A small helical protein whose surface mixes aromatic and aliphatic side chains with charges of both signs poses a problem of matching: a binder must cover the nonpolar groups without leaving the polar ones short of partners. The target here is such a protein, an acyl-CoA-binding protein from Pseudomonas, and the binder is an antibody Fv. Nothing has been measured at the bench; every structure is computed, and every effect is judged from the predicted interface.

Target sequence: MNELDQRFKRATEIANRDIGFKPEAAVLLRSYALYKQATIGDIEGERPEPDEVVDIAKYAAWEQLEGMSSDEAKQQYVNLVEKTLAE

Starting Fv: VH: EVQLVESGGGLVQPGGSLRLSCAASGFTYKRPNVHWVRQAPGKGLEWVASIFRKTGYTSYADSVKGRFTISADTSKNTAYLQMNSLRAEDTAVYYCARDPEKKLGNGHFAYWGQGTLVTVSS VL: DIQMTQSPSSLSASVGDRVTITCRASQSILDDLAWYQQKPGKAPKLLIYSASRLQSGVPSRFSGSRSGTDFTLTISSLQPEDFATYYCQQDLLPPITFGQGTKVEIK

Modelled complex:
């Protein structure tokens, strides 16, 4: 496991365990999207139905990352978690 | 008809090793995510490990990190869980599961195997 | 870890009763919560995903809802086949975590 993978894994643990990590909804959506891009890649499948407001937001956040490499998504995830903790 | 079948469970001494298999059939998805979830006798569900086949990313529960390795063989539609340095607390029924990999890629498990029992006892 | 606290841990009910099970997340998980039913000796079965969306083939007497970090599984009229253990599960943030389970028993 390379250094970036280790940092990414540690950041996911911080986001899950550190009681100081309490992101606002926008940050939570972006961390969700970066995690999905890093672990799954580009979004696939159907758009959510118009009344599925949370799913629409999740879809939009992940779609904005389309084309981003797994490594870049991991790096941005790490940066986001570290920034959020500093705030 | 979609089906997941676990195998490789059995009785093993502490410190021993086992390799579990999860054979999939009837799925049309080329790059499935595969998860292992275990349940100790009379206890709840515990996520163990995931492999995200499109990127190859793997993730592990703290309780198994460094001892268990999840892997997959696309040519055989089979995922594996290599379990080393087994402890009594690893005794459980081990299920393999797959998420639907649909539009949101959520990790909710729509497909489960029947489970395979691993018993770690002196 | 994101803790998923289910309540109650067990309940007794009669056929026809309305049953409510709750699951509280220790932090916001948006609507990334699933509910599973498990009968003895069987694998879990997905009932609800994304907090409120019914999985294909699941009877409409099952429903899910969200209020903030509180999630509810409701069975509107309990049937004999609904006596089982129910688990919630989050997957917004790794690692994936399950609630402790709620056993629904015959009164």
């Amino acid at each position: 496991m390379n250094e970036l993978d280790q940092r990414f894994k540690r950041a996911t643990e911080i986001a899950n365990r550190d009681i100081g990590f309490k992101p606002e909804a926008a940050v939570l959506l972006r961390s969700y999207a970066l995690y999905k891009q890093a672990t799954i890649g580009d979004i696939e499948g159907e758009r959510p139905e118009p009344d599925e407001v949370v799913d629409i937001a999740k879809y939009a956040a992940w779609e904005q990352l389309e084309g981003m490499s797994s490594d870049e998504a991991k790096q941005q995830y790490v940066n986001l978690v570290e920034k959020t903790l500093a705030e | 008809e979609v089906q997941l079948v676990e195998s490789g469970g059995g009785l093993v001494q502490p410190g021993g090793s086992l390799r579990l298999s999860c054979a999939a059939s009837g799925f049309t998805y080329k790059r499935p995510n595969v998860h292992w979830v275990r349940q100790a006798p009379g206890k709840g569900l515990e996520w163990v490990a995931s492999i995200f086949r499109k990127t190859g990313y793997t993730s592990y529960a703290d309780s198994v990190k460094g001892r268990f390795t999840i892997s997959a063989d696309t040519s055989k539609n089979t995922a594996y869980l290599q379990m080393n340095s087994l402890r009594a607390e690893d005794t459980a029924v081990y299920y393999c599961a797959r998420d639907p990999e649909k539009k949101l890629g959520n990790g909710h498990f729509a497909y489960w195997g029947q489970g395979t029992l691993v018993t770690v006892s002196s | 870890d994101i803790q998923m606290t289910q309540s109650p841990s067990s309940l007794s009910a009669s056929v026809g009763d309305r049953v409510t099970i709750t699951c509280r997340a220790s932090q916001s998980i948006l609507d990334d919560l699933a509910w599973y039913q498990q009968k003895p000796g069987k694998a879990p079965k997905l009932l609800i995903y994304s907090a409120s969306r019914l999985q294909s083939g699941v009877p409409s007497r099952f429903s899910g809802s969200r209020s903030g970090t509180d999630f509810t599984l409701t069975i509107s009229s309990l049937q004999p086949e609904d006596f089982a253990t129910y688990y919630c599960q989050q997957d917004l943030l790794p690692p994936i975590t399950f609630g402790q389970g709620t056993k629904v028993e015959i009164k």

Residues are numbered sequentially along each chain rather than by an antibody convention. Binder residues are called heavy or light. Each trial is built on and compared with the reference, the best design so far, which is initially the starting Fv.

Trial 1 makes the substitution heavy Gly107→Arg in CDR-H3, where the glycine only grazes target Lys36. The predicted effect is negative. The variant has no reliable pose, so the cause is uncertain, although a bulky cation beside a lysine could bring both crowding and repulsion.

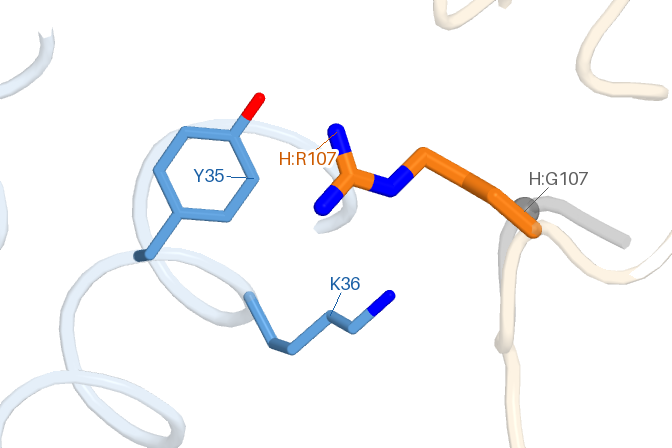
Heavy Gly107→Arg beside target Tyr35 and Lys36, with the old residue in gray, the new one in orange and the target in blue. Dashes in these pictures mark polar contacts in a single prediction; the text counts only contacts that most of the models share.

Trial 2 combines heavy Lys103→Asn/Leu104→Val. The lysine brushes target Gly45 and Glu46, while the leucine rests against target Asp55 and Tyr59. The pair is predicted to be harmless. Asn103 lies at the fringe of target Glu44, and Val104 meets target Lys58 and Tyr59. Retaining a nonpolar contact with the tyrosine may explain the tolerance, but with no gain the reference stands.

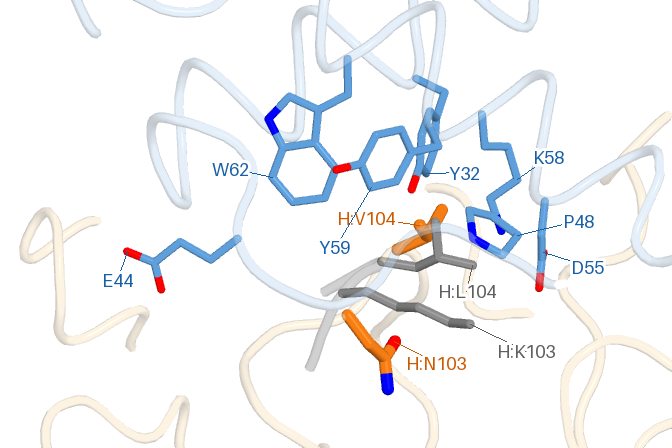
Heavy Lys103→Asn/Leu104→Val with target Glu44, Asp55, Lys58 and Tyr59.

Trial 3 changes the same lightly engaged lysine alone, as heavy Lys103→Ala. The design ranks about level with the reference and is not kept. The alanine makes only glancing contact with target Trp62, and the lysine evidently contributes little in this background.

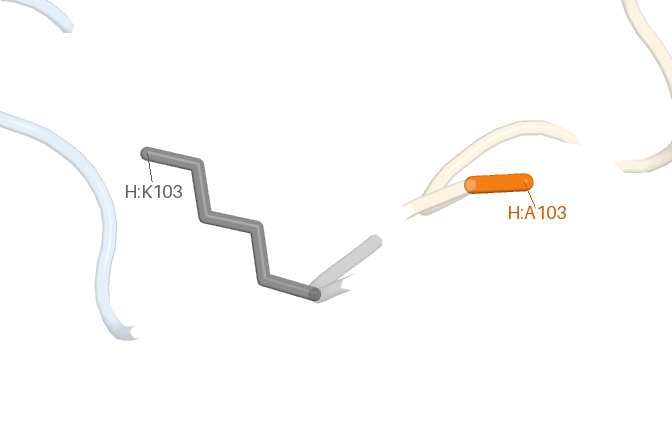
Heavy Lys103→Ala, with the old binder laid onto the new pose and no target residue near enough to draw.

Trial 4 introduces heavy Asn33→Ile in CDR-H1, replacing a side chain that hardly reaches target Ile40. The predicted effect is neutral. The two isoleucines now lie against each other, a chemically sensible pairing, but apparently too minor to matter. Asn33 stays.

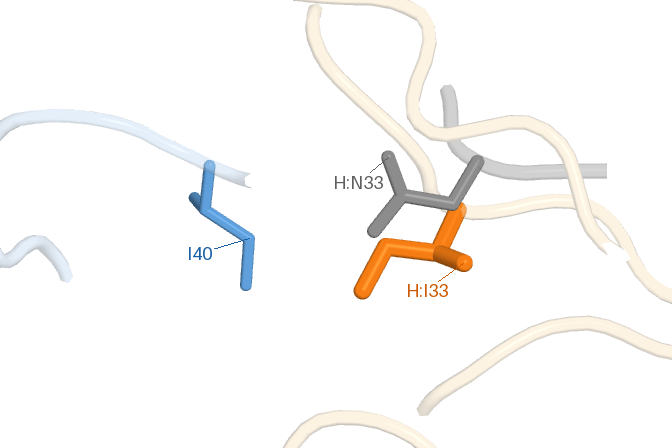
Heavy Asn33→Ile next to target Ile40.

In trial 5, heavy Tyr57→Glu replaces a CDR-H2 ring that lies against target Phe8 and Thr39. The substitution is predicted to be harmful, and the variant cannot be placed with confidence. A carboxylate is costly to strip of water and is probably a poor replacement for a ring covering nonpolar surface.

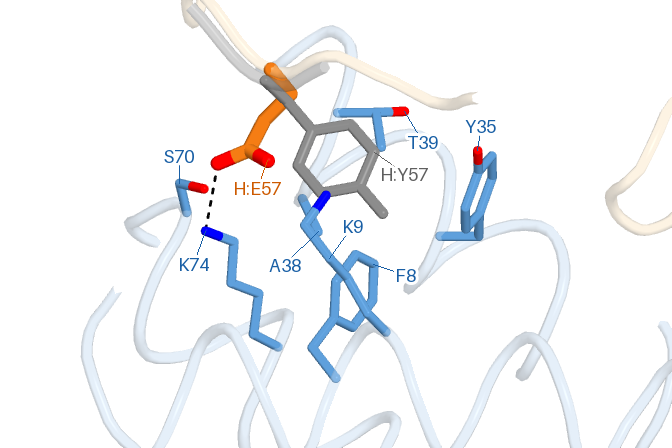
Heavy Tyr57→Glu among target Phe8, Lys9, Tyr35 and Thr39.

Trial 6 turns to CDR-L1 with light Asp31→Ile. The aspartate touches target Val54 and sits near the like charge of target Asp55. The ranking is essentially unchanged. Isoleucine keeps the valine contact, and light Gln27 gains a hydrogen bond to the backbone of target Ala15. Removing the apparent repulsion does not seem sufficient for a gain, and the reference is retained.

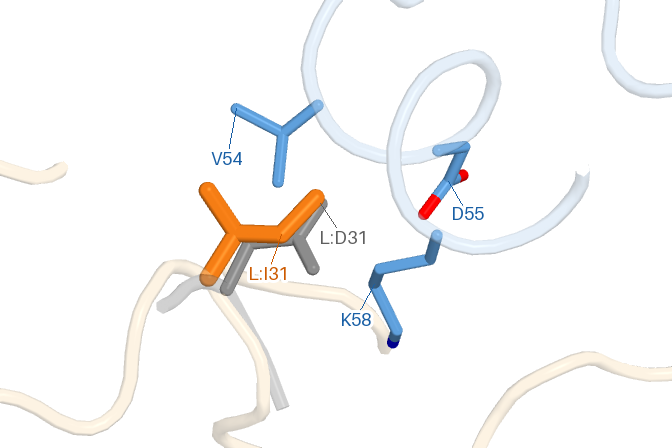
Light Asp31→Ile with target Val54, Asp55 and Lys58.

Trial 7 pairs heavy Ser59→Tyr/Asn106→Glu. Both original residues are marginal contacts, the serine with target Lys9 and the asparagine with target Tyr32, Lys36 and Lys58. This design ranks worse. No dependable pose emerges, so neither the added ring nor the added charge can be singled out.

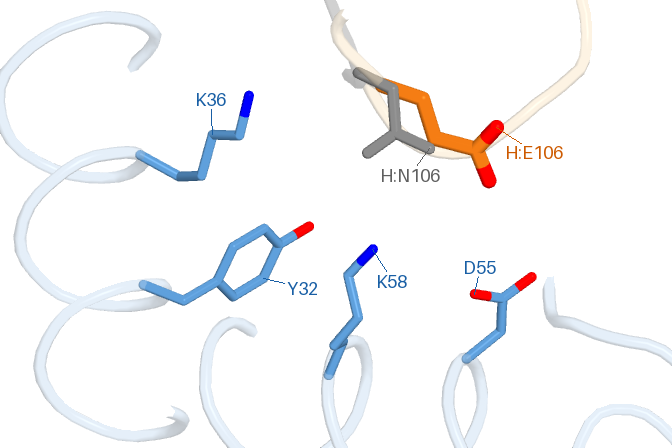
Heavy Asn106→Glu, one substitution of the pair, near target Tyr32, Lys36, Asp55 and Lys58.

Trial 8 is heavy Tyr57→Arg/Lys103→Ser, altering the ring on target Phe8 and Thr39 along with the lysine that skims target Gly45 and Glu46. The predicted effect is strongly negative, and the pose is unreliable. Since heavy position 103 tolerates alanine, suspicion falls on the loss of the tyrosine, though the arginine is not tested alone. Both designs with a charge at heavy position 57 have lost ground.

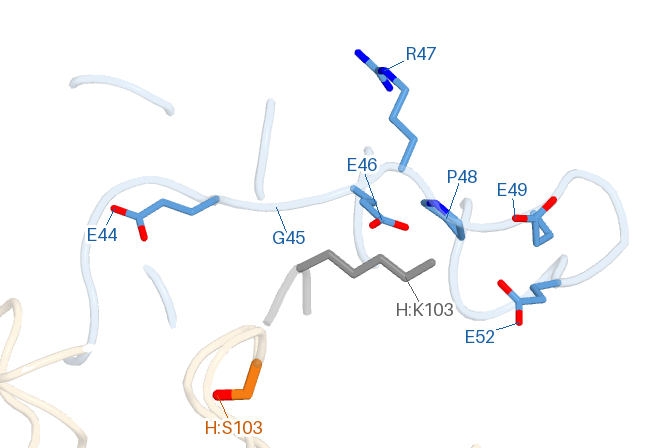
Heavy Lys103→Ser, with the variant laid onto the earlier design's pose, beside the target loop containing Glu44, Gly45 and Glu46.

Trial 9 makes heavy Thr55→Ser. This CDR-H2 threonine hydrogen-bonds to the backbone of target Thr39 and nestles against that residue and target Ile40. The design ranks worse, with no trustworthy pose. Serine keeps the hydroxyl but lacks the methyl group, which suggests that threonine's nonpolar bulk, or its help in orienting the hydroxyl, matters here.

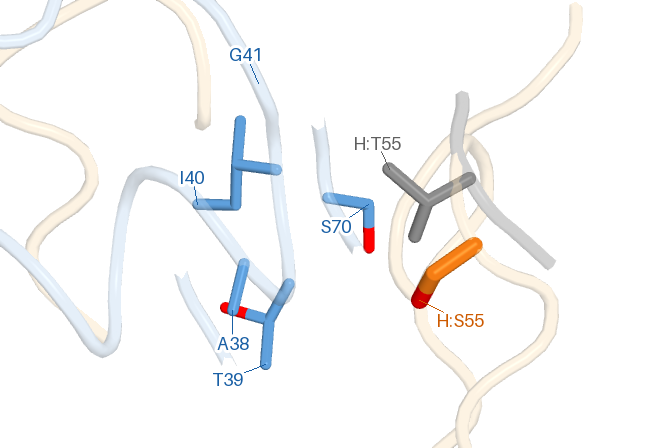
Heavy Thr55→Ser with target Ala38, Thr39, Ile40 and Gly41.

Trial 10 makes heavy Leu104→Phe, replacing the leucine that rests on target Asp55 and Tyr59. The substitution is predicted to be helpful. The ring keeps those neighbours and also reaches target Ile43, Pro48, Lys58 and Trp62, while heavy Lys103 forms a salt bridge with target Asp55. A broad, flat side chain probably fills this aromatic-lined hollow more completely than leucine does. This design becomes the reference.

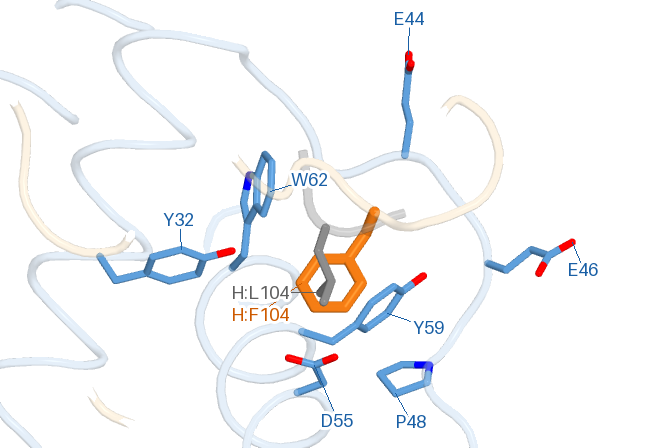
Heavy Leu104→Phe among target Pro48, Asp55, Tyr59 and Trp62.

In trial 11, heavy Thr55→Lys replaces the threonine that sits against target Thr39 and Ile40 and bonds to the former's backbone. The design ranks far worse. Lysine still touches the isoleucine but loses both the hydrogen bond and the packing at target Thr39. Taken with the serine result, this suggests that the site needs a hydroxyl and a compact nonpolar branch together.

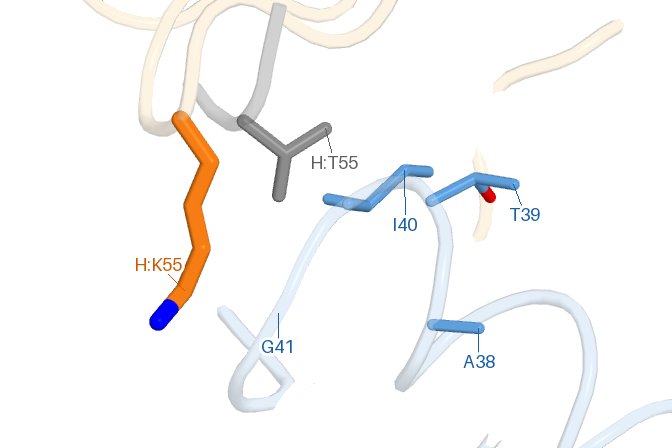
Heavy Thr55→Lys beside target Thr39 and Ile40.

Trial 12 places a ring where aspartate meets target Val54, through light Asp31→Tyr. The predicted effect is negative. Tyrosine touches the same valine and finds no new partner. The contacts do not explain the decline, though the earlier tolerance of isoleucine hints at a limit on size.

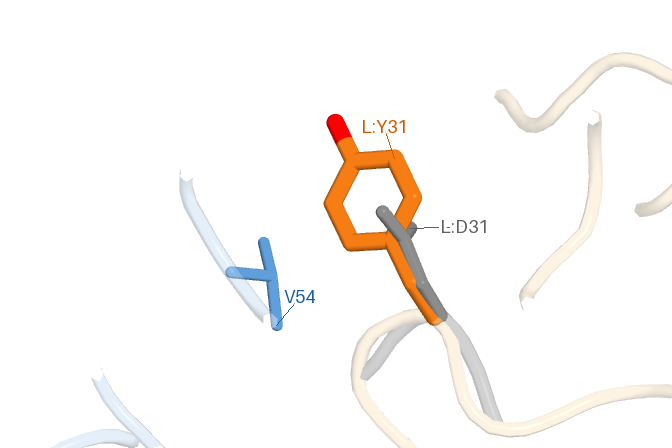
Light Asp31→Tyr against target Val54.

Trial 13 is heavy Phe104→Ile, exchanging the ring that spans the target hollow from Ile43 and Pro48 to Tyr59 and Trp62. The variant ranks below the reference. Isoleucine reaches only target Ile43 and Tyr59. Heavy Arg53 gains a salt bridge to target Glu44, but heavy Lys103 loses its bridge to target Asp55, and light Pro94 leaves target Thr12. Hydrophobicity alone seems insufficient without the ring's breadth.

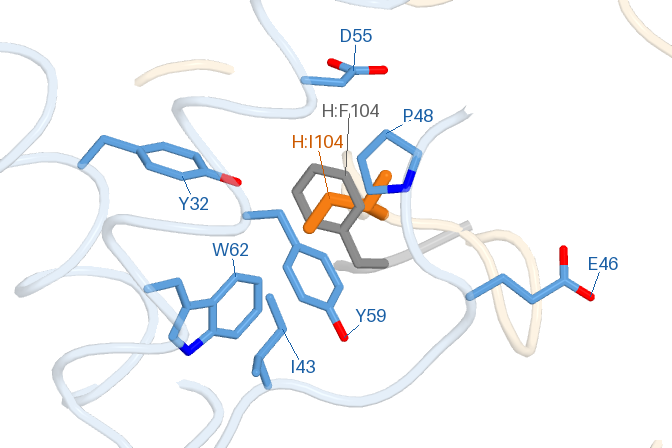
Heavy Phe104→Ile with target Ile43, Pro48, Tyr59 and Trp62.

Trial 14 replaces the same ring in the same hollow by heavy Phe104→Asn. This is predicted to be harmful. The amide hydrogen-bonds to the backbone of target Glu44, Gly45 and Glu46 and touches target Ile43 and Tyr59, but no longer covers target Pro48 or Trp62. The heavy Lys103 salt bridge again disappears. Hydrogen bonds that water could also supply probably do not repay the lost packing.

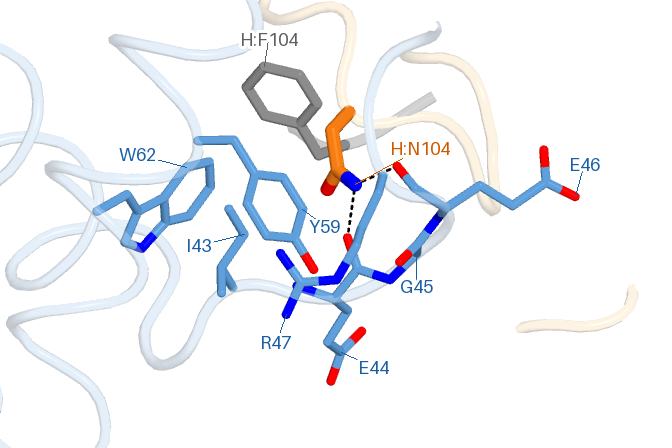
Heavy Phe104→Asn beside target Ile43, Glu44, Gly45, Glu46 and Tyr59.

Trial 15 makes heavy Phe52→Leu, at a CDR-H2 ring lying on target Thr39 and Ile40. The change is predicted to be harmless, without displacing the reference. Leucine covers the same residues, so aromaticity appears dispensable here. Elsewhere, light Leu93 gains contact with target Tyr35, while heavy Tyr29 and light Pro94 lose contact with target Glu44 and Thr12, respectively.

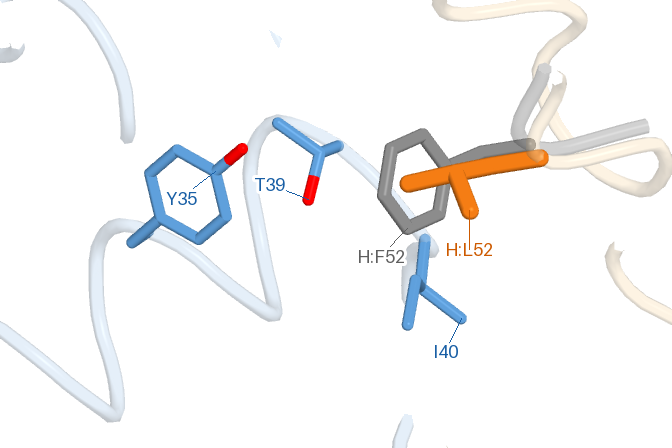
Heavy Phe52→Leu with target Tyr35, Thr39 and Ile40.

Trial 16 introduces heavy Gly105→Asp, where the glycine's backbone hydrogen-bonds to target Lys36. The predicted effect is positive. Aspartate forms a salt bridge with target Lys58 and both touches and hydrogen-bonds to target Tyr32, while heavy Asn106 takes over the bond to target Lys36. These gains apparently outweigh the nearby like charge of target Asp55, the loss of its bridge to heavy Lys103, and heavy Tyr29's lost contacts with target Glu44. The new reference carries heavy Phe104 and Asp105.

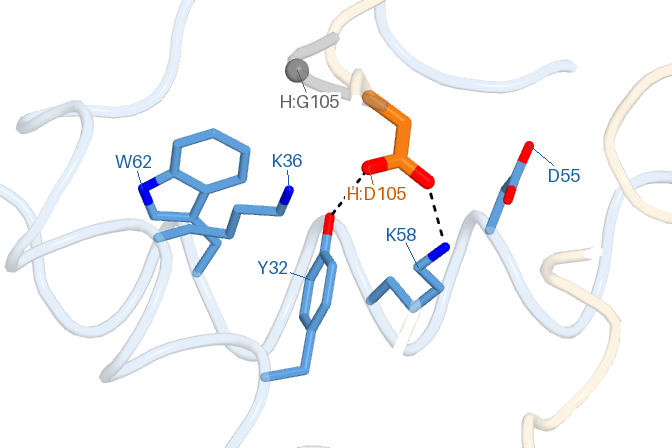
Heavy Gly105→Asp among target Tyr32, Lys36, Asp55 and Lys58.

Trial 17 combines light Asp31→Asn/Leu93→Phe. The aspartate lies on target Val54 near Asp55, and the CDR-L3 leucine makes a backbone hydrogen bond to target Asn16. The design ranks better and becomes the reference. Asn31 keeps the valine contact and hydrogen-bonds to target Asp55 and Lys58. Phe93 no longer makes the backbone bond but settles among target Ala15, Leu28, Ser31, Tyr32 and Tyr35. Heavy Lys103 now pairs with target Glu46, and light Leu30 meets target Lys58, though light Pro94 leaves target Thr12. Both the polar match and the wider packing are plausible causes, and their shares cannot be separated.

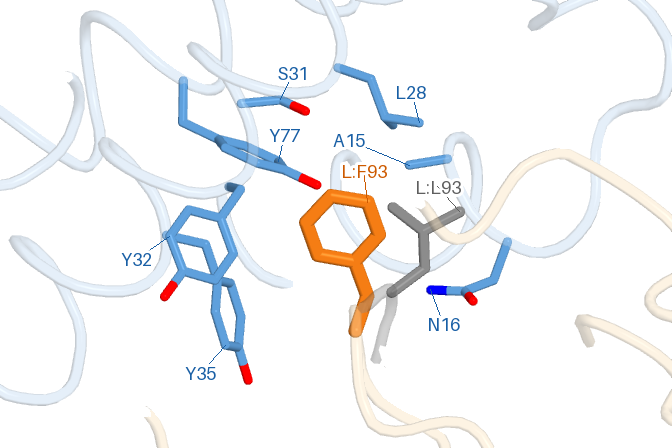
Light Leu93→Phe, one substitution of the pair, among target Ala15, Leu28, Ser31, Tyr32 and Tyr35.

Trial 18 joins heavy Phe104→His/light Pro94→Tyr. The phenylalanine fills the hollow by target Tyr59 and Trp62; the proline touches target Tyr35 and bonds through its backbone to target Asn16. The pair is predicted to be very harmful. Histidine hydrogen-bonds to the backbone of target Glu46 but loses packing on target Gly45, Asp55, Lys58 and Trp62. Light Tyr94 preserves the proline's contacts, yet heavy Tyr57 and Thr58 lose their hold on target Lys9, and light Phe93 leaves target Ser31. A smaller, more polar ring may fill the hollow poorly, but replacing the rigid proline could also be responsible.

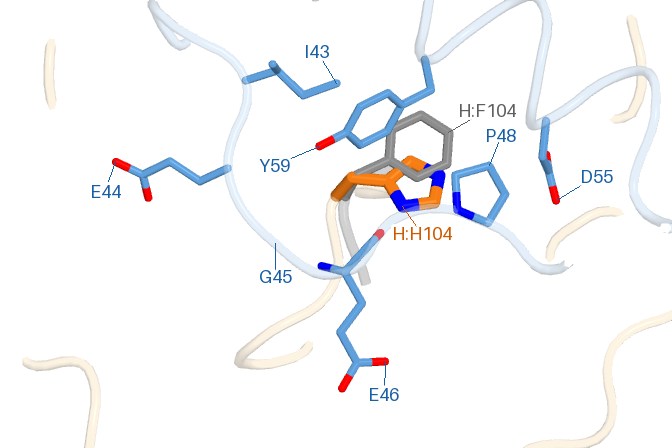
Heavy Phe104→His, one substitution of the pair, with target Ile43, Glu46, Pro48 and Tyr59.

The best design overall is therefore that of trial 17, carrying heavy Leu104→Phe/Gly105→Asp and light Asp31→Asn/Leu93→Phe. It ranks far better than the starting Fv, and its interface is predicted with confidence.

Final Fv: VH: EVQLVESGGGLVQPGGSLRLSCAASGFTYKRPNVHWVRQAPGKGLEWVASIFRKTGYTSYADSVKGRFTISADTSKNTAYLQMNSLRAEDTAVYYCARDPEKKFDNGHFAYWGQGTLVTVSS VL: DIQMTQSPSSLSASVGDRVTITCRASQSILNDLAWYQQKPGKAPKLLIYSASRLQSGVPSRFSGSRSGTDFTLTISSLQPEDFATYYCQQDLFPPITFGQGTKVEIK

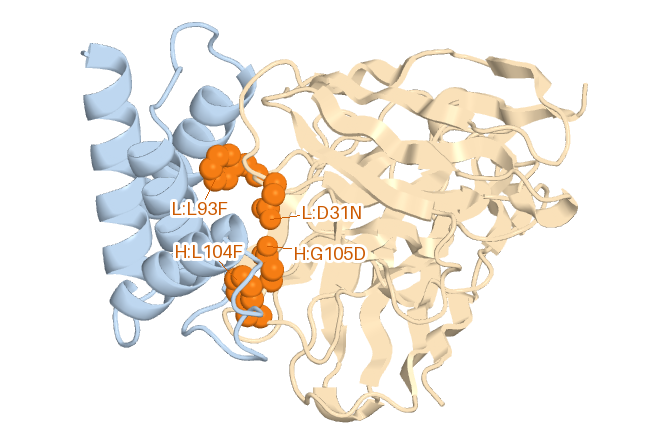
The whole final complex, with the target in pale blue, the binder in pale orange and the side chains that differ from the start as orange spheres.

For this target, the predictions favor a broad nonpolar ring at heavy 104, in the hollow formed by target Ile43, Pro48, Tyr59 and Trp62, and a short carboxylate at heavy 105 facing target Tyr32 and Lys58. As a pair, they favor a small neutral amide at light 31 beside target Asp55 and an aromatic ring at light 93 between target Leu28, Tyr32 and Tyr35. Along target Phe8, Thr39 and Ile40, they favor keeping heavy Thr55 and Tyr57, with either phenylalanine or leucine at heavy 52. Salt bridges to target Glu13, Arg17, Glu44 and Glu52 persist around this core, though their value is untested, and heavy 33 and 103 appear more permissive. The modelled results argue against smaller or polar replacements for heavy Phe104, serine or lysine at heavy 55, a charge at heavy 57, arginine at heavy 107 and tyrosine at light 31.